Q: What chemical problem does this site pose for a binder?

A: The target is a VOC family protein from Gammaproteobacteria, possibly just one domain of it. The site spans helix, strand and loop, mixing greasy side chains with charged groups and backbone. A binder has to cover the nonpolar parts without stranding polar groups away from water. All structures and binding effects here are inferred by computation, not observed.

Q: The target sequence is: MQYQQLKAQWPDFSQAILNFATLLGLKDGPLVCDHAALRVNDLTTAQALLAQWQEKGYVISDSIINGRPIYIIALNEPLQLGDWKIECVELPFPSKPYPQQGWEHIELVLPGNAVTMAELEQTLNTINPNIAAVLAANPSIKVKRSAPHAEGEKLANPTIAFKLNNICIKVHSADIKAVVASEKE

The starting design, a 69-residue minibinder, is: MIKLKIVQKKGKVLFIRVLGEGGKRLAMIQVYKDGRVEVYPLTSNPKEKKKFKKEVKKNMKEILKEVNK

In silico complex, binder last:
Amino acid sequence: MQYQQLKAQWPDFSQAILNFATLLGLKDGPLVCDHAALRVNDLTTAQALLAQWQEKGYVISDSIINGRPIYIIALNEPLQLGDWKIECVELPFPSKPYPQQGWEHIELVLPGNAVTMAELEQTLNTINPNIAAVLAANPSIKVKRSAPHAEGEKLANPTIAFKLNNICIKVHSADIKAVVASEKE
Amino acid sequence: MIKLKIVQKKGKVLFIRVLGEGGKRLAMIQVYKDGRVEVYPLTSNPKEKKKFKKEVKKNMKEILKEVNK
């Protein structure tokens, strides 16, 4: 998989994300999409993509998580997803081979300053009061709640992931650039 | 000045961040206990690449000792 294949995949990925965001009631809110994330299933592909994405931006983070680097690339020109302008790409290096490659998820920054999962869920329910009913009516949507591991991290960033088929929308309270800045000390 | 910073040692791999002026990321280096070295440039500048490769080579003996500790 190469940069040009990812670029060719972007329109279909974008439409799937927009449809999913609309279903979740997140499309019309005052939300910022701070990054889009890739899944890469082999080291040779990850190395090639790292070089190619550096023609389009520069690395702002190279944190080691679960035995491999996760690169955050700040783009010279943002990716366009509907009305969202996405300024960063996340490129995790593989920890083991995966069968799937390509665009995997986006992350949306919810307003406010949620530092707990309860606060994040309250904000989410304010944005879409019907979110629980949507999830109940669509059991194929998988929901995962996580908090960033607090050891070594300064910025609390509770996260909820919504997965449908092969795409994911995550919501969190801290912009990826702010998270990266907090890790520098 | 080019700075080599050990950022993690996990299992059989040593991760080294290579930094240039102002803390600019120049490369990530992965060193294995069997002596394999993988270099991931984080700059496209040819002069920076030449400088960090020279600095890594100069420190290679110490890097290999560290991965085997």

Each round alters the parent, meaning the best binder so far. The first puts serine in place of Val13 and phenylalanine in place of Met28. Is the variant predicted to bind more strongly or more weakly?

A: Far more strongly, and it becomes the parent. The starting design has no reliable placement on the target. Now Phe28, on the binder's third strand, lies against the target's Asp62, Ser63, Ile64, Pro69 and Tyr71, while Ser13, on the second strand, makes no lasting contact. A rigid ring filling that patch is the likely explanation, though the replacements are not tested separately.

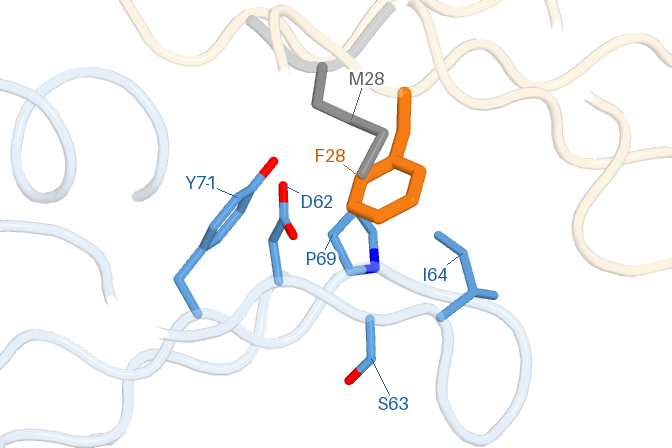
Phenylalanine in place of Met28, with the old side chain gray, the new one orange, and the target's Asp62, Ser63, Ile64, Pro69 and Tyr71 blue. Throughout, dashed lines are the polar contacts of just the one model drawn; only those that persist from model to model count as bonds in the text.

Q: Does phenylalanine in place of Leu42 gain or lose predicted affinity?

A: It loses a great deal. Leu42 sits in a binder loop, resting on the target's Tyr71 and making a backbone hydrogen bond to its Gln54. With phenylalanine, no convincing complex forms. The larger, flatter side chain may not fit where leucine does.

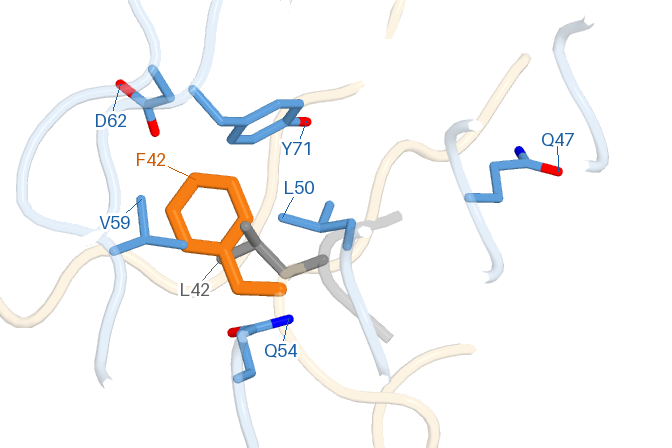
Phenylalanine in place of Leu42, near the target's Leu50, Gln54, Val59 and Tyr71.

Q: Are arginine in place of Lys10 and tyrosine in place of Phe15 predicted to be neutral together?

A: No, they are very detrimental, and the binder's placement becomes uncertain. Lys10, on the first strand, only grazes the target's Asn66 and Gly67, whereas Phe15, on the second, covers its Ile64 and Gly67. Burying a new hydroxyl there could be costly, but arginine may share the blame.

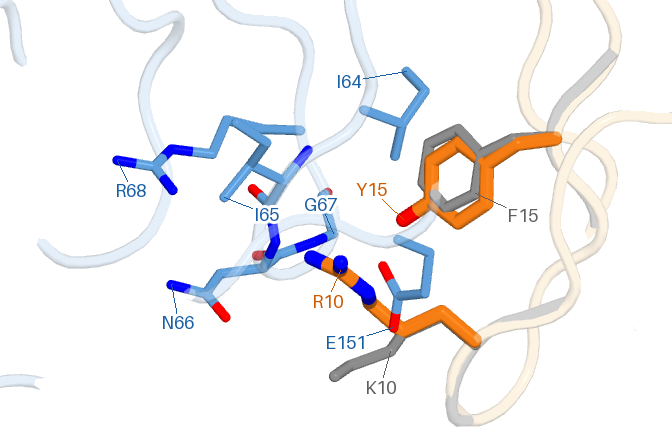
Arginine in place of Lys10 and tyrosine in place of Phe15, overlaid on the parent's pose near the target's Ile64, Asn66 and Gly67.

Q: Categorise histidine in place of Arg25 with lysine in place of Leu42: expected to enhance affinity, reduce it, or neither?

A: To reduce it sharply. Arg25, on the third strand, forms a salt bridge with the target's Asp62. Histidine, shorter and mostly uncharged, touches Asp62 and hydrogen-bonds to the target's Tyr71, but makes no such bridge. Lys42 keeps the backbone bond to Gln54 but trades Tyr71 for contact with the target's Gln54 and Val59. Either change could account for the loss.

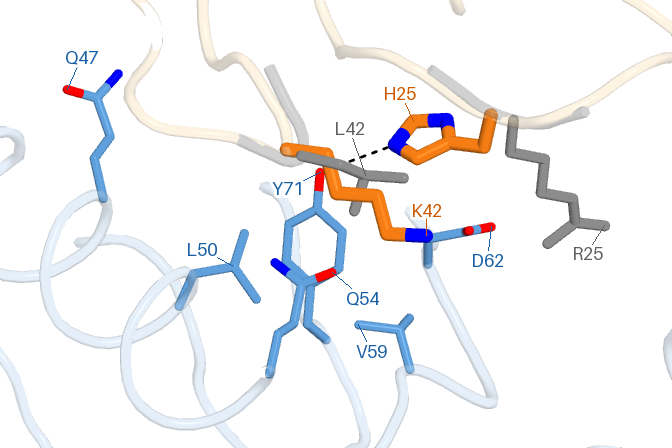
Histidine in place of Arg25 and lysine in place of Leu42, near the target's Gln54, Val59, Asp62 and Tyr71.

Q: With only threonine in place of Arg25, is predicted binding stronger or weaker?

A: Much weaker, with no dependable binding mode left. Threonine has neither the charge nor the reach to pair with the target's Asp62. As the sole replacement, it shows that position 25 matters, probably through that salt bridge.

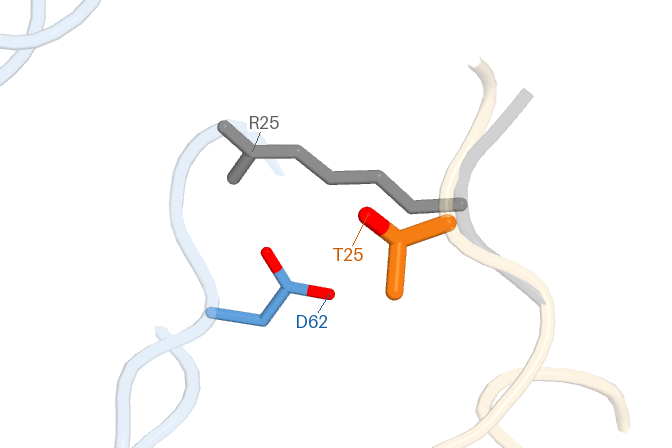
Threonine in place of Arg25, overlaid on the parent's pose beside the target's Asp62.

Q: Tell me whether leucine in place of Phe28, with aspartate in place of Asn45, gains or loses modelled affinity.

A: It loses heavily. Leu28 still meets the target's Asp62 and Pro69 but gives up Ser63, Ile64 and Tyr71. The binder's Arg17 loses its hydrogen bond to the Asp62 backbone, and its Glu38 and Tyr40 leave the target's Leu43, although its Leu42 picks up the target's Leu50. Loop position 45 has no steady contact either way, so I suspect leucine underfills the patch and lets the binder shift.

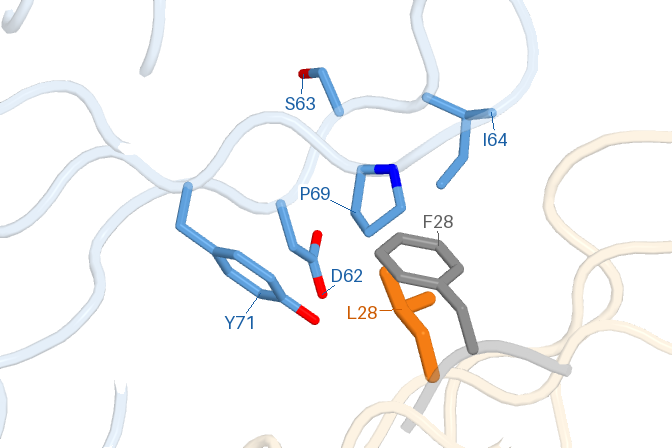
Leucine in place of Phe28, near the target's Asp62, Ser63, Ile64, Pro69 and Tyr71.

Q: Is asparagine in place of Arg25, with tyrosine in place of Phe28, a neutral change in the predictions?

A: No, it is strongly detrimental, and the binder finds no clear seat. Asparagine removes the charge facing the target's Asp62, and tyrosine adds a hydroxyl to a closely surrounded ring. Losing arginine is already damaging, so this says little about tyrosine.

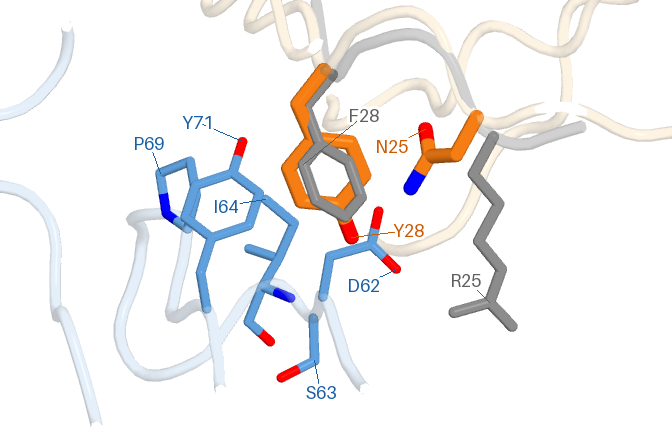
Asparagine in place of Arg25 and tyrosine in place of Phe28, overlaid on the parent's pose near the target's Asp62, Ile64, Pro69 and Tyr71.

Q: How do the predictions categorise tyrosine in place of Phe28 with aspartate in place of Ser44?

A: As severely affinity-reducing. The complex is ill-defined even with Arg25 present. The hydroxyl may lack room or a partner in the patch Phe28 occupies. However, Ser44, in a binder loop, brushes the target's Gln47 and Ala51, and a charge there could also hurt.

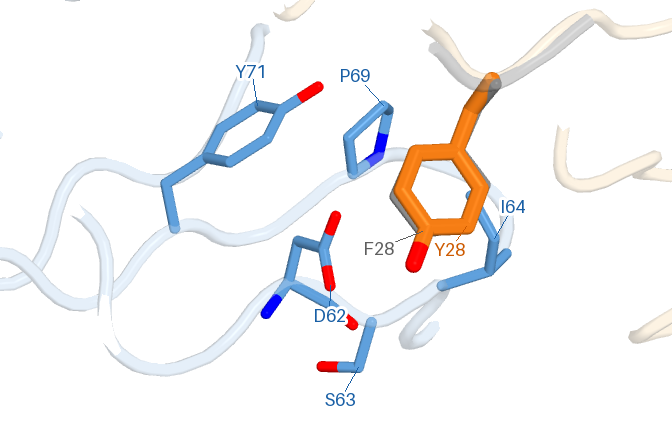
Tyrosine in place of Phe28, overlaid on the parent's pose near the target's Asp62, Ser63, Ile64, Pro69 and Tyr71.

Q: Take methionine in place of Glu38 and isoleucine in place of Leu42. Is that a stronger or weaker predicted binder?

A: Weaker, though less drastically. Glu38, on the fourth strand, leans on the target's Leu43, which methionine hardly reaches despite being greasier. Ile42 keeps the backbone bond to the target's Gln54 and the contact with Tyr71, and adds Asp62. The looser fit at Leu43 or isoleucine's different branching may be responsible.

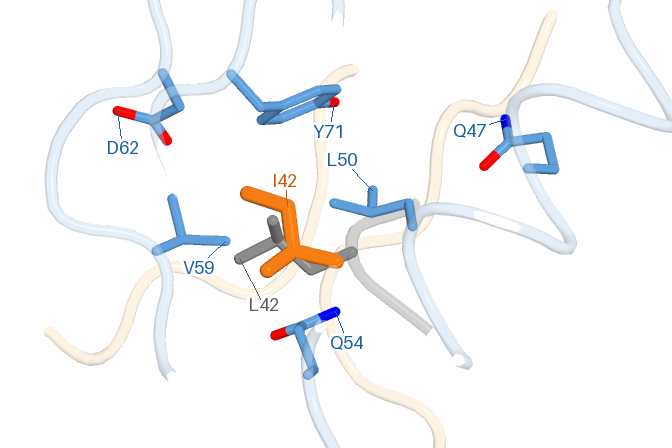
Isoleucine in place of Leu42, near the target's Gln54, Asp62 and Tyr71.

Q: Does computed affinity rise or fall with asparagine in place of Phe28 and serine in place of Leu42?

A: It falls steeply, and no trustworthy arrangement remains. Both original side chains lie against the target's Tyr71, and Phe28 also covers its Ile64 and Pro69. Small polar substitutes presumably leave too little nonpolar surface to bury.

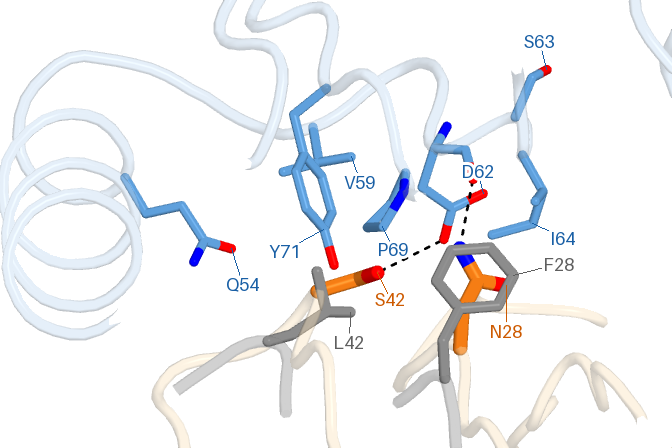
Asparagine in place of Phe28 and serine in place of Leu42, near the target's Gln54, Ile64, Pro69 and Tyr71.

Q: Is valine in place of Tyr40 expected to be neutral for binding?

A: No, it is highly detrimental. Tyr40, on the fourth strand, spans the target's Leu43, Pro69 and Phe93, and this replacement alone leaves the binder without a settled position. Valine suits strands and is hydrophobic, but is probably too short to bridge those residues.

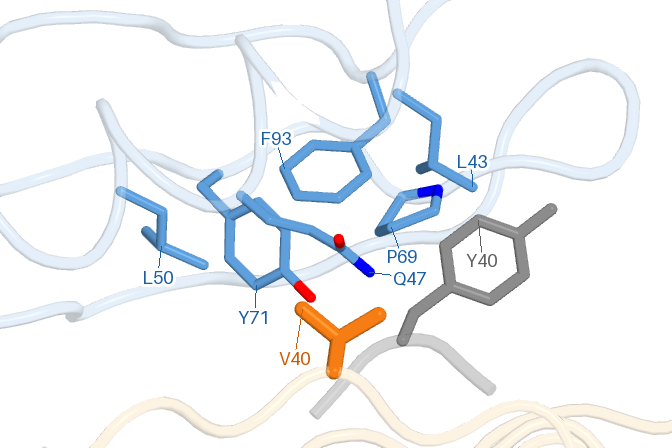
Valine in place of Tyr40, near the target's Leu43, Pro69 and Phe93.

Q: Categorise the predicted effect of glutamate in place of Lys10 with threonine in place of Ser44.

A: Affinity-enhancing, and both carry forward. Where lysine only skims the target's loop, Glu10 hydrogen-bonds to the backbone of its Gly67, something a carboxylate can do by accepting from an amide NH. Thr44 lightly touches the target's Ala51, and the binder's Leu42 gains contact with the target's Leu50. The new bond plausibly helps, but the credit cannot be divided.

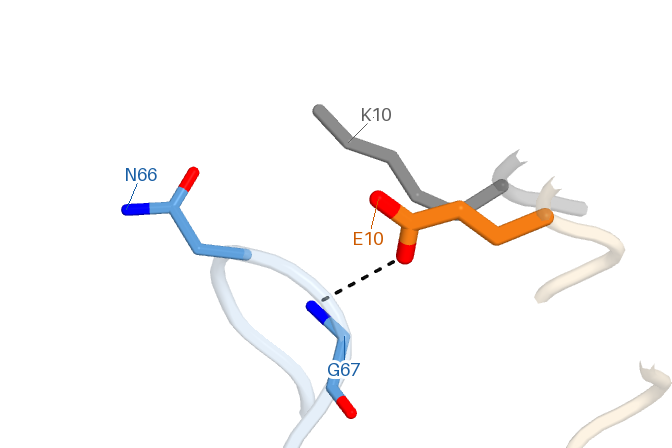
Glutamate in place of Lys10, near the target's Asn66 and Gly67.

Q: Do isoleucine in place of Leu19 and isoleucine in place of Lys53 make predicted binding stronger or weaker?

A: Stronger, so this is the new parent. Neither position 19, on the second strand, nor 53, in the helix, holds a contact with the target before or after. The binder's Arg25 even loses some packing against the target's Asp62. The contacts do not explain the gain; an effect on the binder's own fold is only a guess.

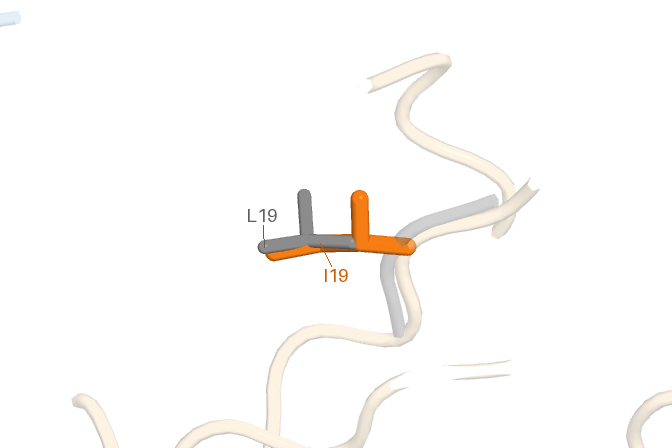
Isoleucine in place of Leu19, with no target residue close enough to draw.

Q: Tell me whether lysine in place of Glu10, with tyrosine in place of Phe28, gains or loses predicted affinity.

A: It loses a lot, and the docking becomes unreliable. The reversal removes the glutamate that bonds to the target's Gly67, yet an earlier parent docks with Lys10. That points toward tyrosine disturbing the patch around the target's Ile64 and Pro69. Tyr28 fares badly with each companion, though it never appears alone.

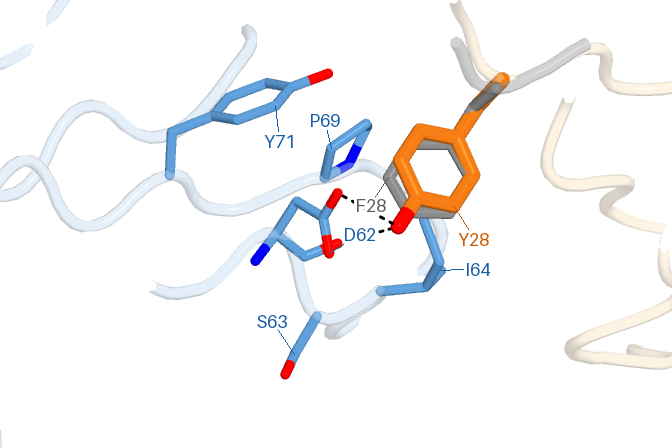
Tyrosine in place of Phe28, near the target's Asp62, Ser63, Ile64, Pro69 and Tyr71.

Q: Is glutamine in place of Glu38 neutral as far as modelled binding goes?

A: No, it is beneficial, and the parent takes it on. Both side chains rest against the target's Leu43, so no new contact explains it. Glutamine keeps the shape while dropping the charge, which may be easier to accommodate beside leucine. Methionine is uncharged too, but holds that contact poorly in its variant, so fit probably matters as well.

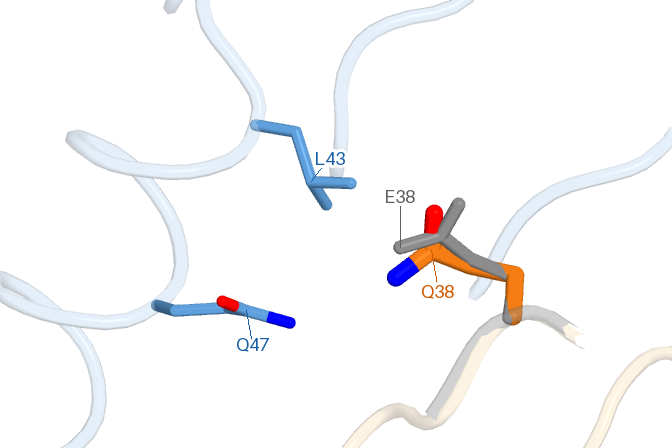
Glutamine in place of Glu38, near the target's Leu43 and Gln47.

Q: Which predicted category fits tryptophan in place of Phe28 with valine in place of Tyr40?

A: Affinity-reducing, by a wide margin, with no credible complex. Both original rings touch the target's Pro69. Tryptophan might crowd that area, but Val40 is harmful by itself, so all we learn is that the bigger ring does not rescue it.

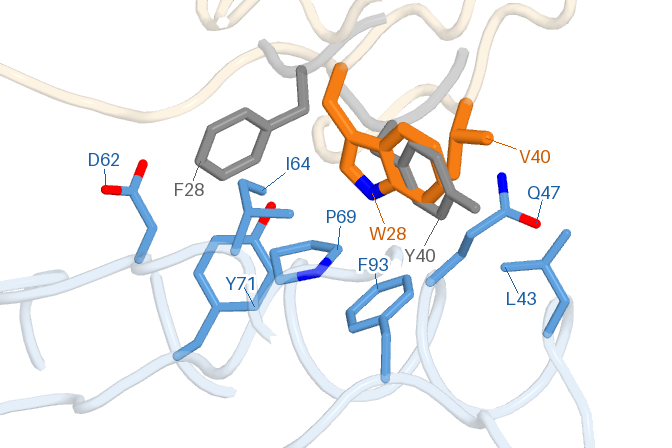
Tryptophan in place of Phe28 and valine in place of Tyr40, near the target's Leu43, Ile64, Pro69 and Phe93.

Q: With asparagine in place of both Arg25 and Phe28, is the binder predicted to be stronger or weaker?

A: Far weaker. Both asparagines hydrogen-bond to the target's Asp62, but the salt bridge from position 25 and the ring's broad packing are gone, as is the bond from the binder's Arg17 to the Asp62 backbone. Neutral hydrogen bonds apparently cannot make up for them.

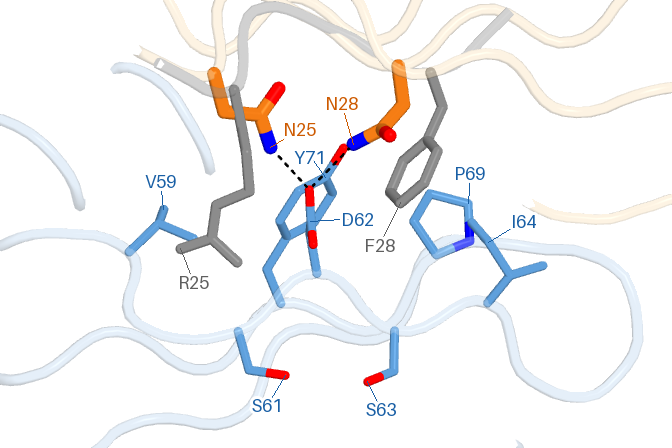
Asparagine in place of both Arg25 and Phe28, near the target's Asp62, Ile64, Pro69 and Tyr71.

Q: Which design comes out best overall?

A: The parent from round 15, with a confidently modelled interface and far better predicted binding than the start. It carries Glu10, Ser13, Ile19, Phe28, Gln38, Thr44 and Ile53.

Its sequence is: MIKLKIVQKEGKSLFIRVIGEGGKRLAFIQVYKDGRVQVYPLTTNPKEKKKFIKEVKKNMKEILKEVNK

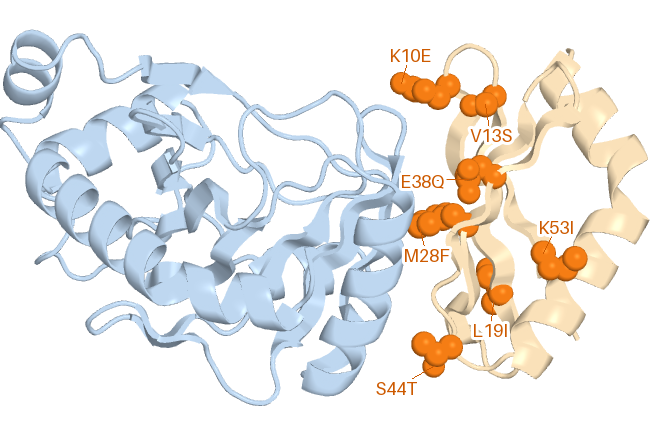
The final complex, with the target pale blue, the binder pale orange, and side chains that differ from the start as orange spheres.

Q: What does this target want from a binder?

A: The predictions favor phenylalanine at binder position 28, against the target's Ile64, Pro69 and Tyr71; a large ring, Tyr40, across its Leu43, Pro69 and Phe93; and Leu42 against its Leu50, Val59 and Tyr71, with a backbone bond to Gln54. They also favor positive charge at the target's Asp62, supplied by Arg25 and Arg17, although Arg17 is never varied.

Around that core, the binder's Gln8 and Phe15 meet the target's Ile64, and its Pro41 and Thr44 meet the target's Gln47 and Ala51. Uncharged Gln38 is preferred to glutamate beside the target's Leu43. Glu10 helps in combination with Thr44, though its bond to the target's Gly67 is not among the final contacts.

The clearest things to avoid are shrinking Tyr40, enlarging Leu42 to phenylalanine, and trading Arg25 for a short neutral residue. Every departure from Phe28 also fares badly, as does tyrosine at 15, though always alongside another replacement.